Side-chain changes in a minibinder against a bacterial heme-binding protein

A binder for this site has to cover exposed nonpolar side chains while accommodating the charged groups and backbone polar atoms around them. The target is a heme-binding protein from the Terrabacteria group, and the binder is a 63-residue miniprotein with two helices joined by a loop. All structures and effects on binding described here come from calculation rather than experiment.

Target sequence: MQSGDRSTILLEEAQAVIQAAMEKAREIGQPMNVAVVDNGRDLKAFARMEDAWLGSINIAVDKAFTSASFLMPTQELAEMTQPGQPLYGLETTNEGRVINFAGGIPLMRGEEVAGAVGVSGGTVDQDQEVAEAGAAAF

Starting binder sequence: MTLAEARAEFVRIFKQIRGVHDAVDATGQSMNPEQFRRYLELARQLLRARRRVKRAEREEAAQ

Backbone model:
Amino acid sequence: MQSGDRSTILLEEAQAVIQAAMEKAREIGQPMNVAVVDNGRDLKAFARMEDAWLGSINIAVDKAFTSASFLMPTQELAEMTQPGQPLYGLETTNEGRVINFAGGIPLMRGEEVAGAVGVSGGTVDQDQEVAEAGAAAF
Amino acid sequence: MTLAEARAEFVRIFKQIRGVHDAVDATGQSMNPEQFRRYLELARQLLRARRRVKRAEREEAAQ
Repeated sequence: MQSGDRSTILLEEAQAVIQAAMEKAREIGQPMNVAVVDNGRDLKAFARMEDAWLGSINIAVDKAFTSASFLMPTQELAEMTQPGQPLYGLETTNEGRVINFAGGIPLMRGEEVAGAVGVSGGTVDQDQEVAEAGAAAF
Repeated sequence: MTLAEARAEFVRIFKQIRGVHDAVDATGQSMNPEQFRRYLELARQLLRARRRVKRAEREEAAQ
């Protein structure tokens, strides 16, 4: 099993994820920002659809970053940070880029992280649906 | 292990991974090779800890 750079998502794979995500976004009528990071959390590819909300560009990137960082969908982090859940109270204003709402999904090769996709521009449910369509292309 | 124990272990590893991210972010640069190796080690631990939490949740639900 190879880790590090050999496991990481390739550019053409990242582009395929983005294209599938954008196709879903067009189907549901919601322009999106779509980001893919590699397994080191660095930006690999990004697309902003026409009319996508500019304020969510960094949110899309940070969703991908978060999912790659913790190897779980940001929707699961949202659930785990609710009252009574294990991560409740762990958010702080000084922790940087962690996103705890839906739209980020890790991209896995078996049990190894290859990267992650992050989507933002609509409701959290729309963001998740688009991210799932992108992740399915990986 | 109990659900409480599994959750505590998951939280401990989560905080360690967050610590790696904070250190990297403070530099404004990508992970260096030493940080990357540490992150991958912690990532494997986190995945195992997450599976243990899920197992414990199913076991408590079955009671």

Each trial alters the parent sequence, meaning the best design up to that point, and is compared with it. Target residues are always identified as such; all others belong to the binder.

Trial 1 makes the loop change Met31→Asn, where the methionine only grazes target Arg41. The variant is a poorer predicted binder, and its placement on the target is uncertain. So slight a contact hardly explains the loss, although the loop may need a bulky nonpolar residue here.

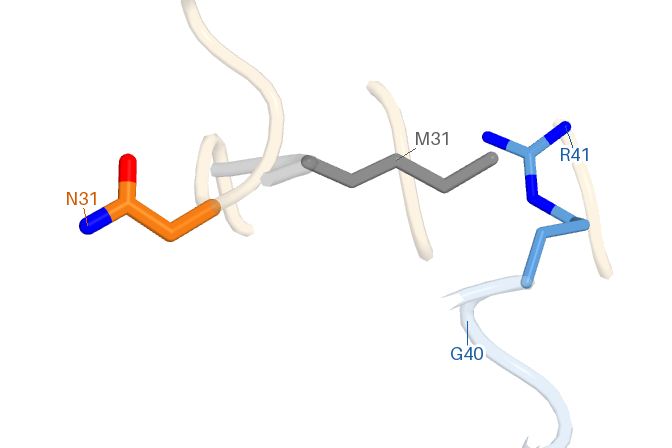
Met31→Asn near target Gly40 and Arg41, with the old side chain in gray, the new one in orange and target residues in blue. Dashes in these pictures mark polar contacts in a single prediction; the text counts only contacts that most of the models share.

Trial 2 introduces Phe36→Ala in helix 2, removing a ring that rests against target Asn39. Predicted binding is essentially unchanged, and the parent sequence stays. Alanine makes no lasting contact, which suggests that the ring gains little from its polar neighbor.

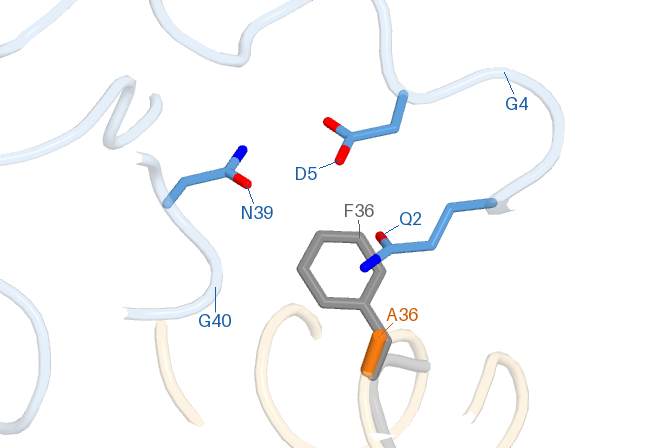
Phe36→Ala with target Asp5, Asn39 and Gly40.

In trial 3, Ile17→Glu replaces a helix 1 residue that lies against target Phe70. The result is inferior by the score. No reliable bound arrangement emerges, plausibly because a carboxylate is costly to strip of water beside an aromatic ring.

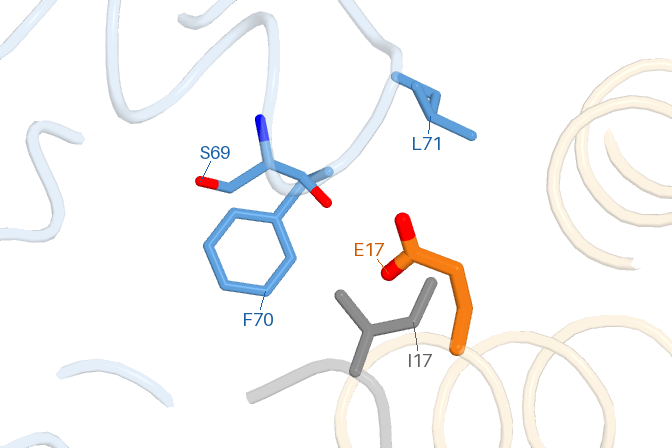
Ile17→Glu beside target Ser69, Phe70 and Leu71.

Trial 4 combines Leu46→Val and Lys54→Asn in helix 2. The leucine touches target Phe70, and the lysine forms a salt bridge with target Glu76. This variant is a poorer predicted binder and cannot be positioned with confidence. Valine may fall short of the ring, and both new residues favor helices less, but the two effects are not separated here.

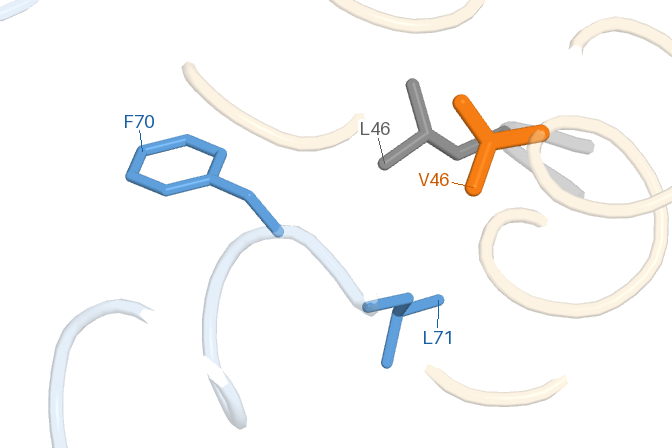
Leu46→Val with target Phe70 and Leu71.

Trial 5 tests Phe14→Ile in helix 1, where the ring sits among target Phe70, Leu77, Leu87 and Leu90. By the score, the variant is inferior. Its binding geometry is unresolved; the smaller, branched isoleucine probably cannot fill this hydrophobic hollow.

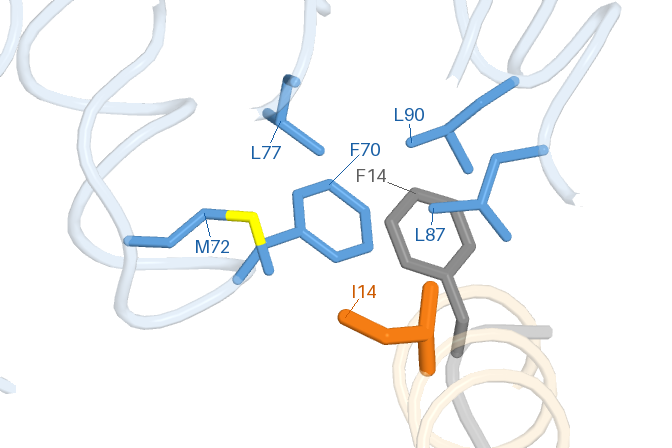
Phe14→Ile among target Phe70, Met72, Leu77, Leu87 and Leu90.

Trial 6 makes the single change Lys54→Leu at the helix 2 partner of target Glu76. The variant is a comparable predicted binder and is not retained. Leucine has no persistent contact, so the salt bridge appears dispensable. This casts suspicion on Leu46→Val in trial 4, although asparagine at position 54 need not behave like leucine.

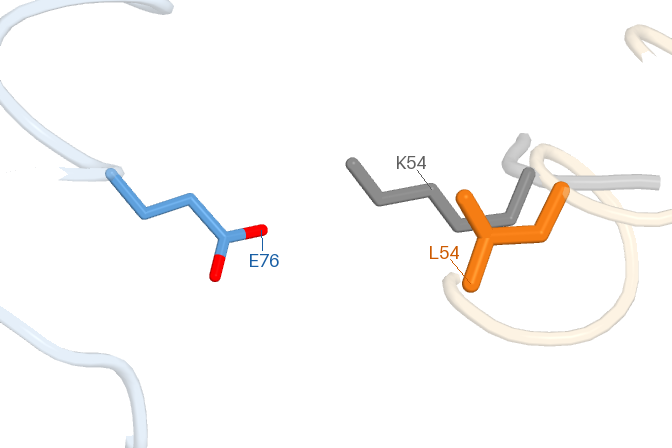
Lys54→Leu near target Glu76.

Trial 7 alters the loop with Ser30→Arg and Met31→Phe. The serine hydrogen-bonds to target Asp42, while the methionine brushes target Arg41. The pair is level with the parent sequence by the score and is set aside. Arg30 lies against target Asp42 and Phe31 against target Gly40, while Phe14, Leu46 and Leu47 gain contacts with target Met72, Leu71 and Met108, respectively. The added packing may merely offset the lost hydrogen bond.

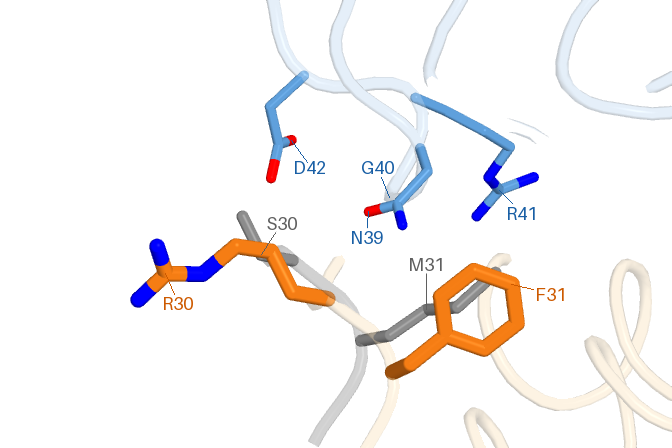
Ser30→Arg and Met31→Phe along target Asn39, Gly40, Arg41 and Asp42.

In trial 8, Arg50→Met replaces a helix 2 residue that both leans on target Glu76 and pairs with its charge. A poorer predicted binder results, with no dependable placement. Methionine offers a long side chain without a charge, so this salt bridge probably matters more than that of Lys54.

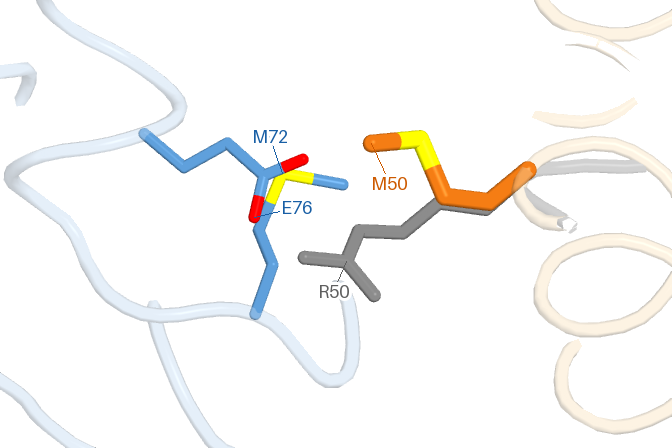
Arg50→Met near target Met72 and Glu76, with the variant superimposed on the pose of the parent sequence.

Trial 9 joins Ile17→Val, at the helix 1 contact with target Phe70, to Arg51→Val, at a helix 2 salt bridge with target Glu111. Predicted binding is about the same, and neither change is kept. Val17 only skims target Ser69, and Val51 has no regular partner. Unlike glutamate, valine preserves the nonpolar, β-branched character of position 17, which may explain the tolerance.

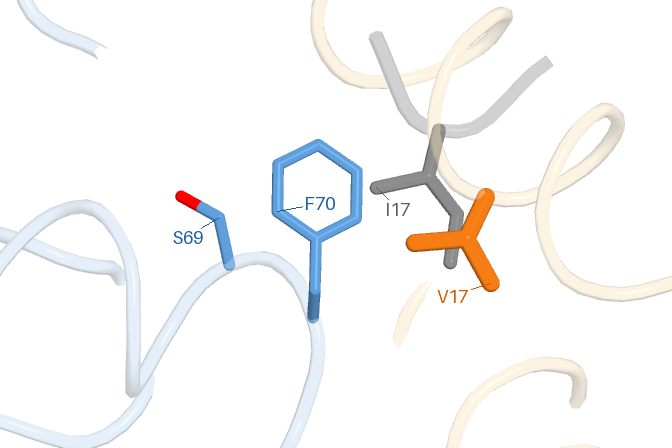
Ile17→Val beside target Ser69 and Phe70.

Trial 10 places Phe10→Leu and Arg18→His in helix 1. The phenylalanine contacts target Met72, Met80 and Leu87, and the arginine lies along target Phe70. The double change is inferior by the score and leaves the bound arrangement in doubt. Both replacements have less reach and may cover the nonpolar surface less fully, but either could be responsible.

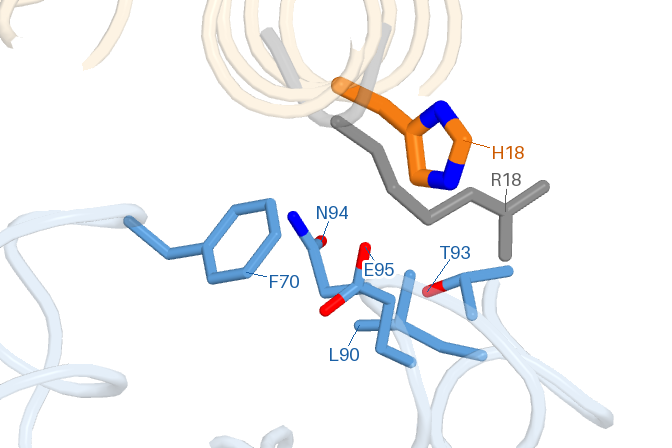
Arg18→His with target Phe70, Leu90 and Glu95.

Trial 11 introduces Leu40→Arg at a helix 2 position that has no consistent contact with the target. The variant is a better predicted binder and becomes the parent sequence. Arg40 forms a salt bridge with target Glu112, and the gain likely comes from reaching a carboxylate that leucine cannot use.

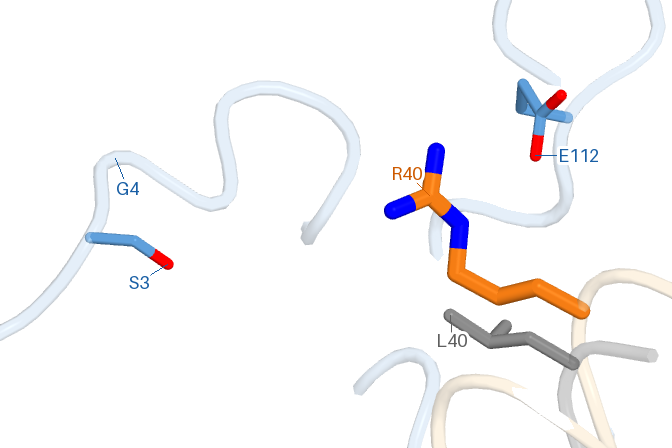
Leu40→Arg with target Ser3, Gly4 and Glu112.

Trial 12 makes Tyr39→Phe in helix 2, where the tyrosine hydrogen-bonds to the backbone of target Ala68. This design is superior by the score, and the change is carried forward with Arg40. Phe39 settles against target Ser69 and Leu71, and His21 gains contact with target Phe70. Losing the hydroxyl may free the ring to pack in a way that outweighs the hydrogen bond.

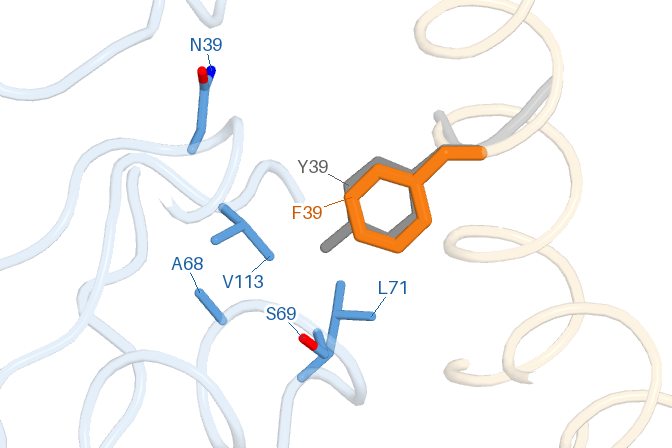
Tyr39→Phe near target Ala68, Ser69 and Leu71.

Trial 13 tests His21→Asn in helix 1. The histidine touches target Arg41, Ser69 and Phe70, with hydrogen bonds to the arginine and to the serine backbone. The variant is a poorer predicted binder. Asn21 still hydrogen-bonds to target Arg41 and Ser69 and lies against target Arg41 and Phe65, but it misses target Phe70, and Phe39 loses target Leu71. Reduced nonpolar coverage is a possible cause.

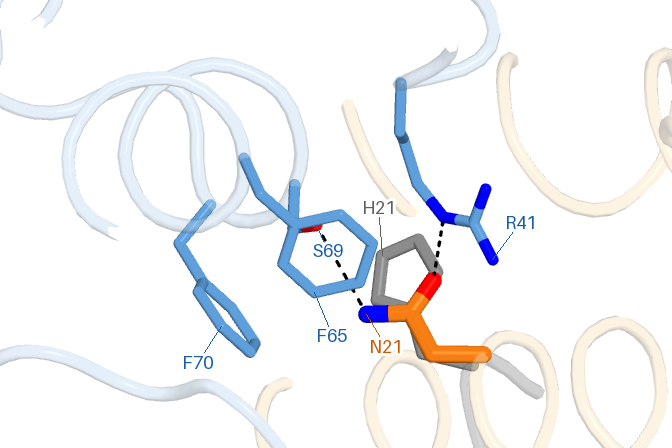
His21→Asn among target Arg41, Phe65, Ser69 and Phe70.

In trial 14, Arg44→Asn and Arg51→Tyr replace helix 2 residues that form salt bridges with target Glu112 and Glu111, respectively. The outcome is a far poorer predicted binder. Neither new residue engages the target steadily. Leu46 gains target Met72, but His21 loses target Phe70 and Leu47 loses target Leu71. Removing two positive charges beside adjacent glutamates may shift the helix, although the share of each change is unknown.

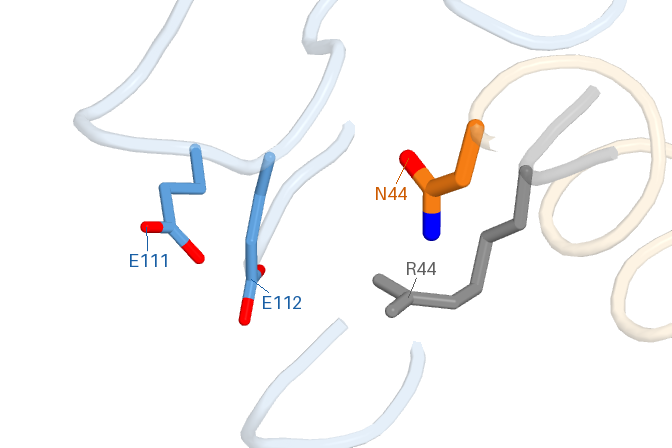
Arg44→Asn near target Glu111 and Glu112.

Trial 15 introduces Val11→Thr in helix 1, where valine rests on target Pro86. The two designs are about equal by the score, so valine stays. Threonine, similar in shape, hydrogen-bonds to the backbone of that proline, apparently an even trade for the nonpolar contact.

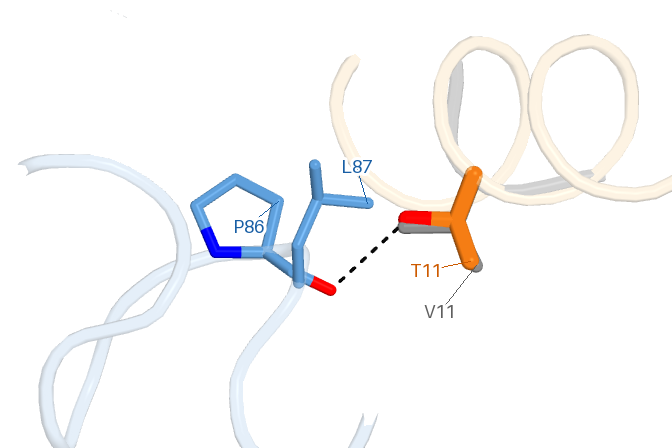
Val11→Thr beside target Pro86 and Leu87.

Trial 16 pairs His21→Asn, at the helix 1 contact with target Arg41, Ser69 and Phe70, with Ala43→Gln, at a helix 2 contact with target Leu71. The combination is a better predicted binder, and both changes enter the parent sequence. Asn21 hydrogen-bonds to target Arg41 and Ser69 and touches target Phe65. Gln43 keeps the contact with target Leu71 and adds hydrogen bonds to the backbone of target Ala68 and Ser69. Val24 and Phe39 now meet target Arg41, whereas Phe36 leaves target Asp5, Phe39 leaves target Leu71, and Arg44 gives up its bridge to target Glu112.

Because Asn21 alone is unfavorable in the same parent sequence, the gain can be traced to Gln43, probably through its bonds to the target backbone. Whether Gln43 would also help alongside His21 is untested.

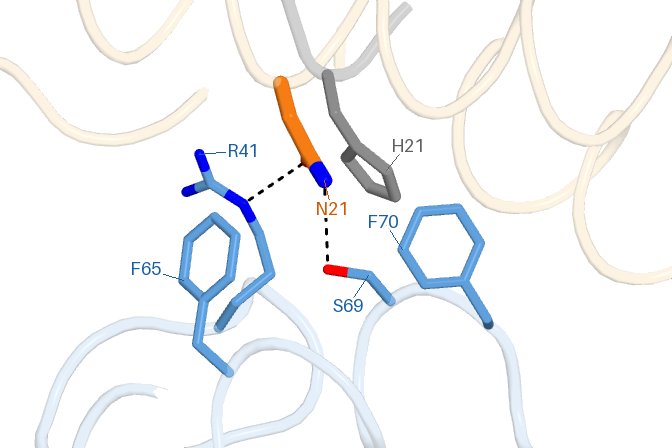
His21→Asn with target Arg41, Phe65, Ser69 and Phe70.

Trial 17 makes Ile17→Met in helix 1, where isoleucine now contacts target Ser69 and Phe70. By the score, this variant is far inferior. Methionine keeps only the contact with target Phe70, and Asn21 gains a backbone hydrogen bond with target Arg41. These small shifts hardly account for so large a loss, but the glutamate and valine results also fit a need for a compact, β-branched nonpolar residue.

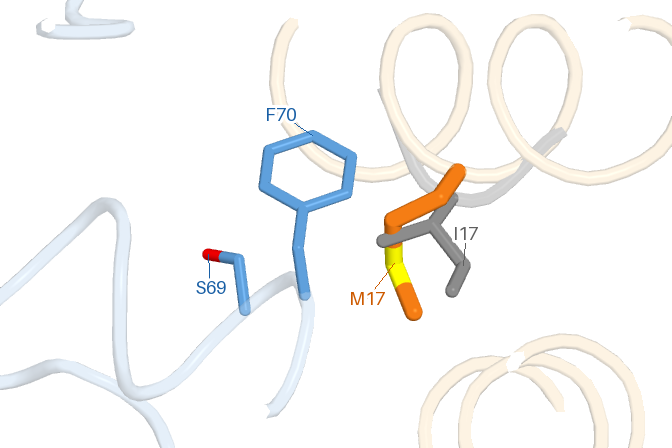
Ile17→Met beside target Ser69 and Phe70.

Trial 18 tests Asp25→Val in helix 1, where the aspartate forms a salt bridge with target Arg41. The variant is a poorer predicted binder. Val25 scarcely reaches target Arg97, and Val24 loses target Arg41, while Met31 and Phe36 pick up target Gly40 and Gly4, respectively. The carboxylate probably helps hold target Arg41 where neighboring binder residues can meet it.

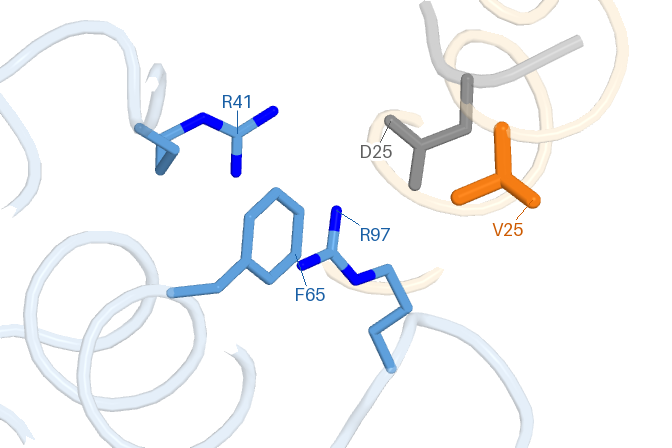
Asp25→Val with target Arg41, Phe65 and Arg97.

The best design overall is that of trial 16, a far better predicted binder than the starting sequence, with a confidently modelled interface. It carries His21→Asn, Tyr39→Phe, Leu40→Arg and Ala43→Gln.

Final binder sequence: MTLAEARAEFVRIFKQIRGVNDAVDATGQSMNPEQFRRFRELQRQLLRARRRVKRAEREEAAQ

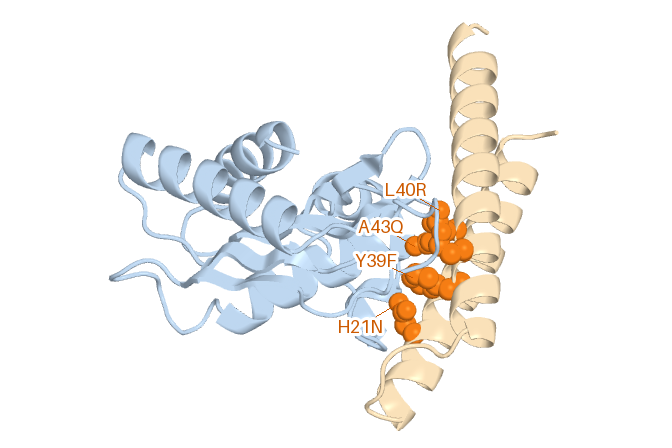
The whole final complex, with the target in pale blue, the binder in pale orange and the side chains that differ from the start as orange spheres.

The predictions favor a binder that covers the target's nonpolar patch around Phe70 and Leu87 with an aromatic ring at position 14 and a β-branched hydrophobic residue at 17. Phe10, Arg18 and Leu46 also line this patch and seem worth keeping, although the evidence comes only from paired changes. Near target Ala68 and Ser69, the preference is for phenylalanine at 39 and a glutamine at 43 that reaches the backbone; asparagine at 21 is supported only together with that glutamine.

Around this center, the predictions favor complementary charges: Asp25 for target Arg41, Arg40 for target Glu112 and Arg50 for target Glu76. Positions 11, 36 and 54 tolerate the single changes tried. The changes to avoid, on this computed evidence, are shrinking Phe14, placing glutamate or methionine at 17, putting asparagine at 31, removing the charge at 25 or 50, and replacing Arg44 and Arg51 together.